Minibinder variants against a CopG family transcriptional regulator

The target is a CopG family transcriptional regulator from the Terrabacteria group: MAETEKLTINLSIMDLGQIDLLVEEGFYTNRTDMIRTAIRRELSRHDEVIKQSTVRLNMVMGVLVYTKDGLEKRLAKGEKLKIRVVGMLVIANDVPAELADATIESVVVLGSFRASKAVKEVLADRIK

The starting binder, and first incumbent, is: SIKVKYPTVTVEGVELPFKAVYREVDGEEVIFVTMEGFTLRQIRLLWRWIEENYDSFRAYLRSN

All structures and outcomes here are computed predictions, not measurements.

Binder strand residue T34 rests against target V60. With T34→I, would you expect a stronger or weaker binder? Stronger, by prediction, and this variant becomes the incumbent. I34 keeps the contact, and binder D26 and G27 gain a salt bridge to target K73 and a backbone hydrogen bond to target T67, respectively. A fully nonpolar side chain probably suits the valine better.

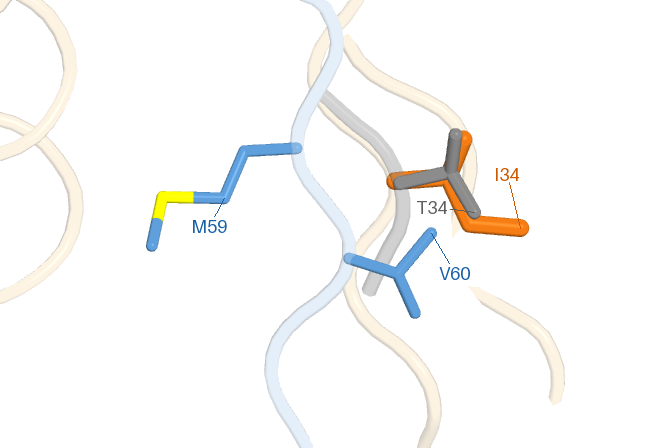
T34→I beside target M59 and V60, with the old side chain gray, the new one orange and target residues blue. Each close-up shows one of several predicted models, with close polar atoms joined by dashes; the text goes by what most predictions agree on, which may be fewer bonds.

Binder helix residue L46 makes no consistent target contact. Is L46→N worth pursuing for binding? No, it is predicted to bind worse. No reliable bound arrangement emerges, so contacts cannot explain the result; the leucine may support the binder's own fold.

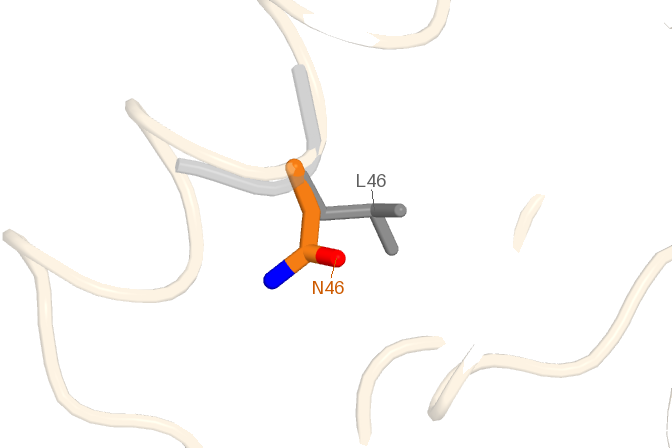
L46→N, with no target residue near enough to draw.

Binder helix residue I43 lies against target L57 and M59. Were the binder to carry I43→K, how would it fare? It is predicted to do worse than the incumbent. The modelled complex is uncertain, but a charged lysine is presumably a poor partner for these hydrophobic side chains.

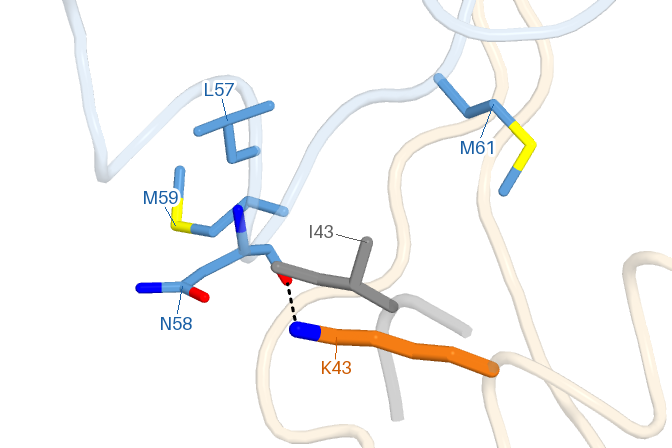
I43→K near target L57, N58, M59 and M61.

Binder strand residue M35 pairs with the backbone of target M59 and touches M59 and M61, while binder helix residue L40 touches target L57. Would M35→I + L40→I be expected to bind less well than the incumbent? Yes, weaker binding is predicted. I35 retains target M59 but loses M61, and I40 meets target Q52 instead of L57. Reduced hydrophobic packing could be responsible, through either mutation.

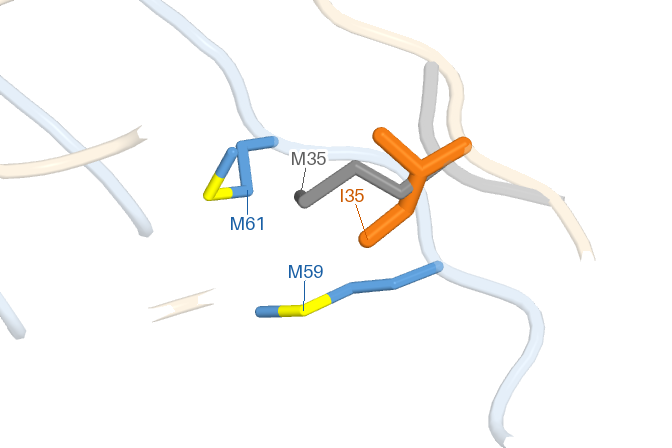
M35→I beside target M59 and M61.

Binder strand residue V30 grazes target V63 and L64, and binder helix residue Y54 contacts target M88, V90 and R114. Does V30→L + Y54→F weaken predicted binding? No, it greatly strengthens it in the prediction, and both mutations enter the incumbent. L30 still only brushes its neighbors, whereas F54 keeps target M88 and V90 and exchanges R114 for V63 and V65. Binder T39 and L40 also gain contacts with target S53 and Q52, respectively. Losing the hydroxyl may let the ring settle into a nonpolar patch, though the credit belongs to the pair.

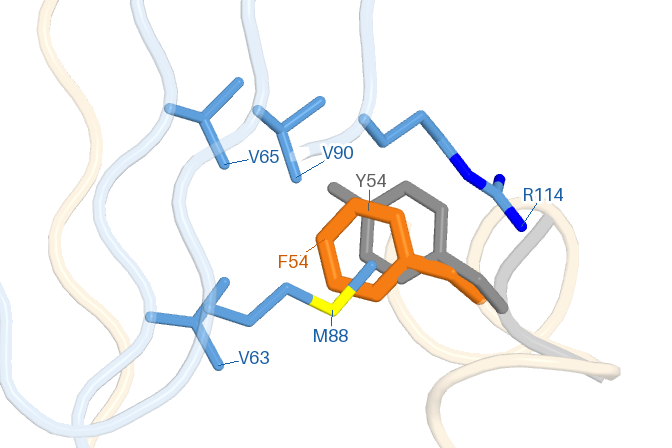
Y54→F among target V63, V65, M88, V90 and R114.

Binder M35 now meets target M59 through both packing and a backbone hydrogen bond. Does M35→G weaken or strengthen modelled binding? It weakens it, in the prediction. The hydrogen bond survives, but the packing disappears, as does binder F32's contact with target V60. Glycine offers no side chain to bury and may also loosen the strand.

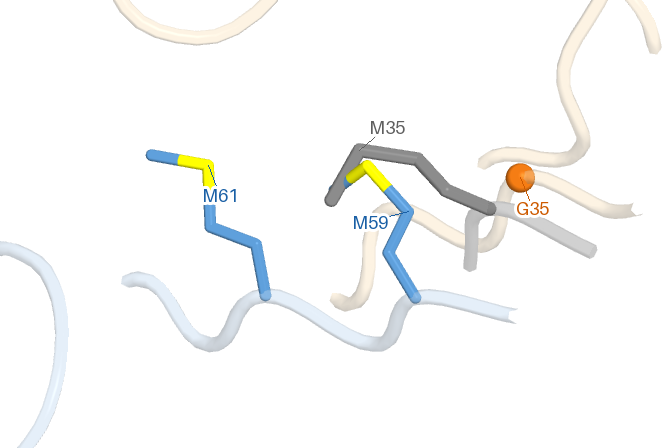
M35→G beside target M59 and M61.

Binder strand residue V33 pairs with the backbone of target M61. If V33→R were made, would you predict a stronger or weaker binder? Much weaker, as computed. The binder cannot be placed with confidence. A long, charged arginine probably fits badly beside the target's nonpolar strand and disrupts the pairing.

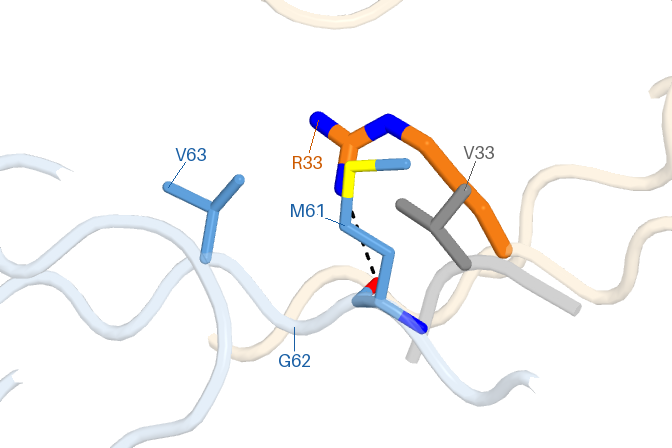
V33→R near target M61, G62 and V63.

Binder helix residue W47 presses against target M61 and G87. Is W47→A worth pursuing? No, its modelled binding is worse. A47 scarcely reaches target M61, and hydrogen bonds from binder G27 to target T67 and binder E51 to target S112 are lost. A methyl group likely leaves empty much of the space the indole fills.

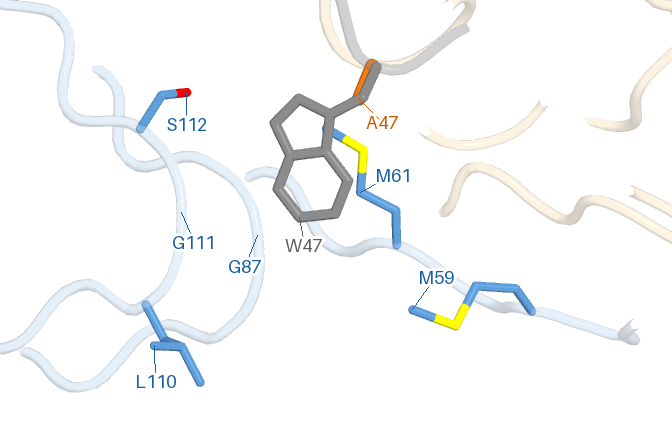
W47→A with target M59, M61, G87, L110, G111 and S112.

Binder M35 still lies against target M59 and bonds to its backbone. How would M35→I alone fare against the incumbent? Worse, according to the prediction. I35 keeps both interactions, but binder R41 loses its backbone bond to target Q52 and binder I50 leaves target M61, while other contacts form. The contacts give no clear cause; branched isoleucine may fit less easily than flexible methionine.

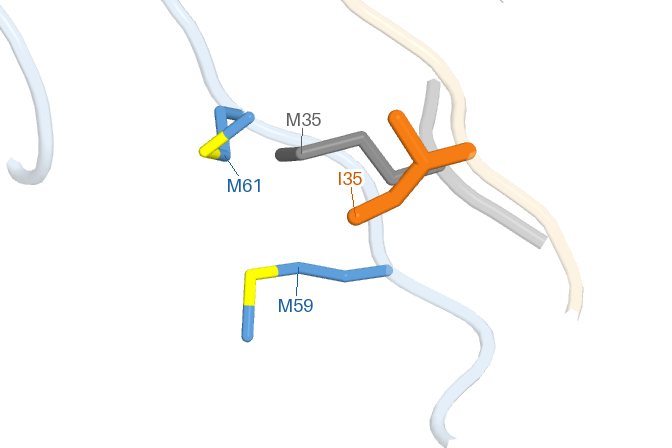
M35→I alone, beside target M59 and M61.

Binder strand residue F32 sits against target V60. Would F32→L be expected to bind less well? No, better binding is predicted, and this variant becomes the incumbent. L32 touches the same valine, so the contacts do not explain the gain. Leucine may fit more comfortably while remaining hydrophobic.

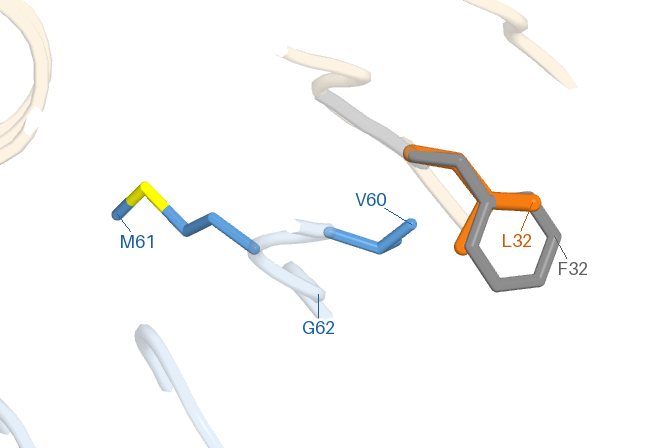
F32→L near target V60, M61 and G62.

Binder W47 now contacts target M61, V86 and G87. Does W47→Y weaken modelled binding? Yes, it is predicted to. Y47 keeps target M61 and G87 and adds hydrogen bonds to target G87 and S112, but loses V86. Binder L30 and I50 also lose their packing against target L64 and M61. The new polar bonds apparently cannot replace tryptophan's broad surface.

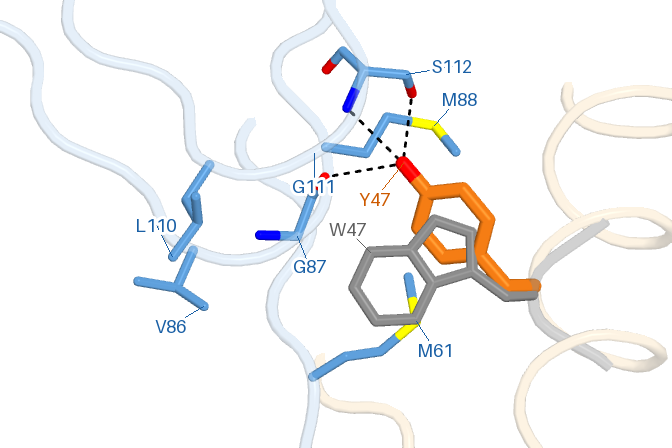
W47→Y among target residues including M61, V86, G87 and S112.

On the binder strand, E28 touches target Y66 and forms a salt bridge with target R74, while F38 pairs with the backbone of target L57. Is E28→D + F38→S expected to weaken or strengthen binding? It sharply weakens predicted binding, leaving no trustworthy model of the complex. The shorter aspartate might miss the salt bridge, or serine might remove support for the binder's fold; the two effects cannot be separated.

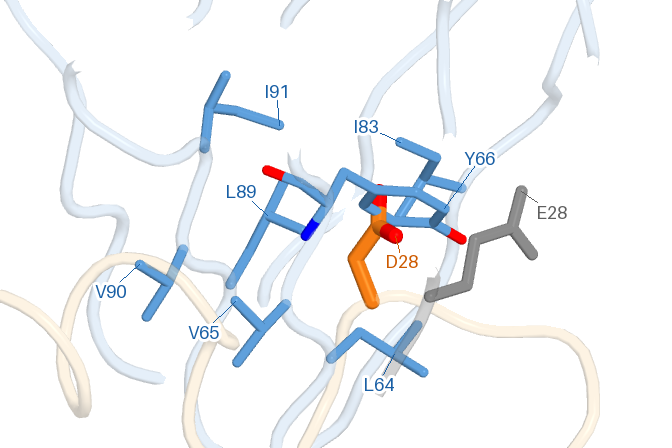
E28→D laid onto the incumbent's pose, with target residues including L64, V65 and Y66.

Binder strand residue E29 touches target V65 and bonds to its backbone. With E29→D, would you predict a stronger or weaker binder? Neither; predicted binding is comparable, and the incumbent stays. D29 keeps both interactions, and binder R58 also reaches target V65. Backbone pairing probably matters more here than side-chain length.

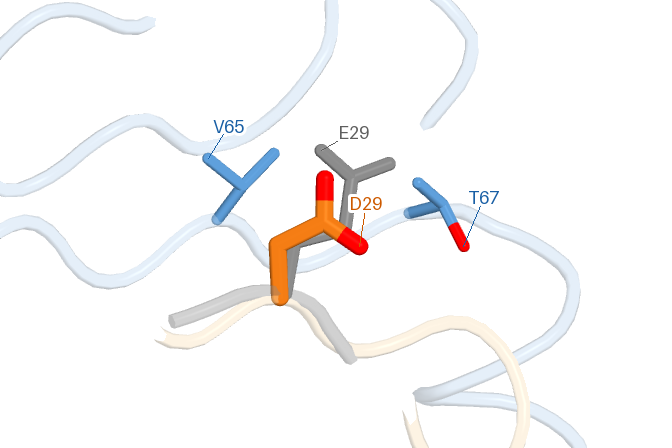
E29→D beside target V65 and T67.

Binder M35 lies on target M59, and binder F54 nestles among target V63, V65, M88 and V90. Is M35→R + F54→V worth pursuing? No, it is expected to bind far worse. R35 retains only its backbone bond, and V54 touches just target V90 and R114. Both sites give up hydrophobic packing, which plausibly explains the drop, though each mutation's share is unknown.

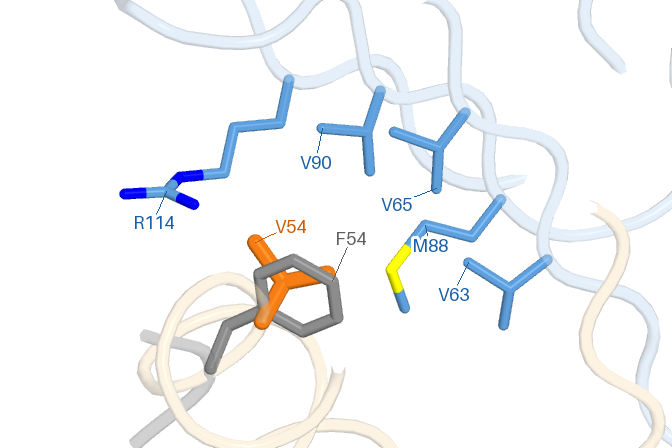
F54→V among target V63, V65, M88, V90 and R114.

Binder L40 bonds to the backbone of target Q52 and touches target Q52 and L57. Were the binder to carry L40→E, how would it fare? It is predicted to be on par with the incumbent, which is retained. E40 preserves all these contacts, suggesting that glutamate's methylene groups supply enough packing here.

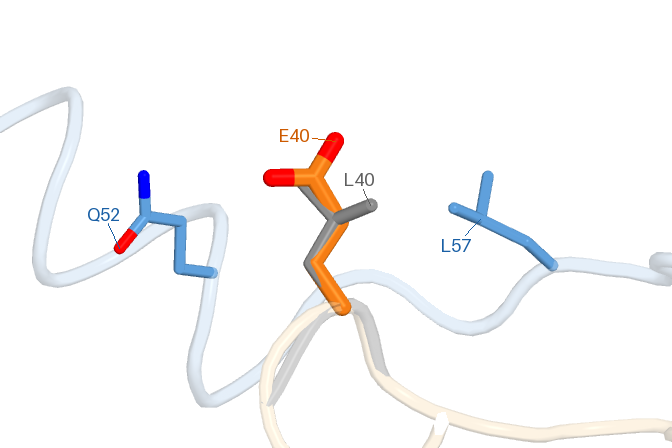
L40→E beside target Q52 and L57.

Binder L32 rests on target V60, and binder L40 meets target Q52 and L57. Would L32→N + L40→E be expected to bind less well? Yes, much weaker binding is predicted. N32 leaves target V60 and only skims M61 and G62, while E40 has no lasting target contact. Since L40→E alone is neutral, the polar asparagine is the likelier cause, although the mutations may interact.

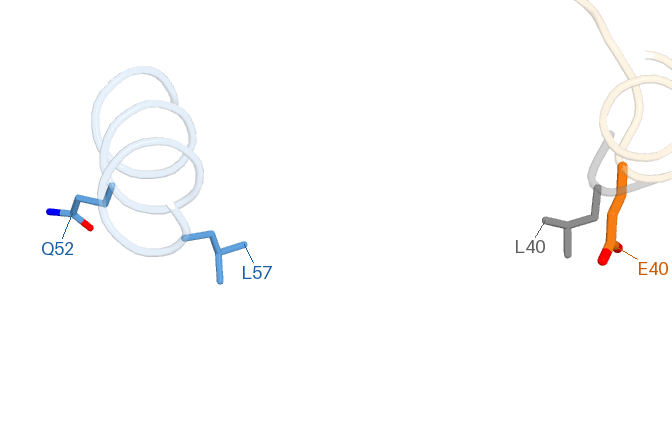
L40→E in the paired variant, with target Q52 and L57.

Binder strand residue I31 touches target V63 and bonds to its backbone, and binder helix residue I50 contacts target M61. Does I31→V + I50→V weaken modelled binding? No, predicted binding looks unaffected, and the incumbent stays. Both valines keep these contacts, so slightly smaller nonpolar side chains seem sufficient.

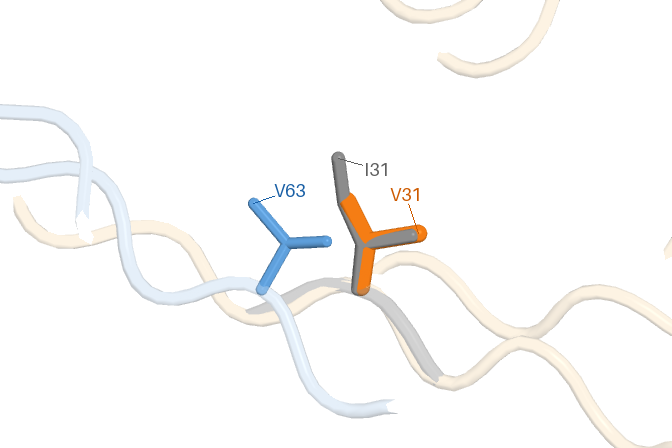
I31→V beside target V63.

The best design overall carries V30→L + F32→L + T34→I + Y54→F and is predicted to bind far better than the start: SIKVKYPTVTVEGVELPFKAVYREVDGEELILVIMEGFTLRQIRLLWRWIEENFDSFRAYLRSN

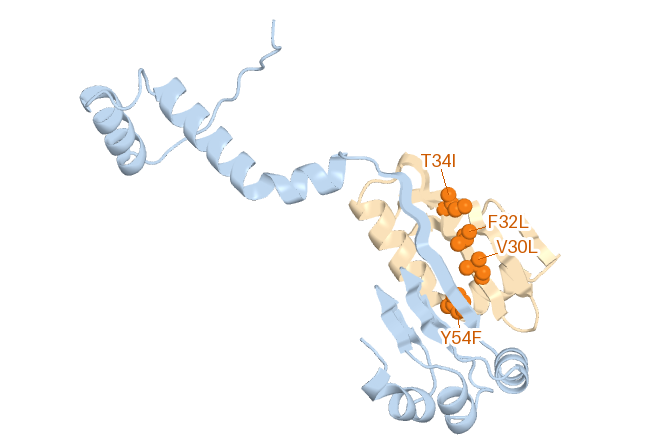
The final complex, with the target pale blue, the binder pale orange and side chains that differ from the start as orange spheres.

The predictions favor a binder strand, from positions 29 to 38, that pairs its backbone with target L57 through V65, with binder D26 and E28 nearby forming salt bridges to target K73 and R74. Along this strand they favor aliphatic L32 and I34 against target V60, valine at 33 and methionine at 35. On the binder helix, they favor nonpolar I43 against target L57 and M59, a broad tryptophan at 47, and phenylalanine at 54 (introduced together with L30) against target V63, V65, M88 and V90.

Binder positions 29 and 40 tolerate aspartate and glutamate, respectively, and 31 and 50 together accept valine, without predicted gain. The predictions argue against positive charge at 33 or 43, asparagine at 46 and probably 32, glycine or isoleucine at 35, a smaller side chain at 47, and the pairs E28→D + F38→S and M35→R + F54→V.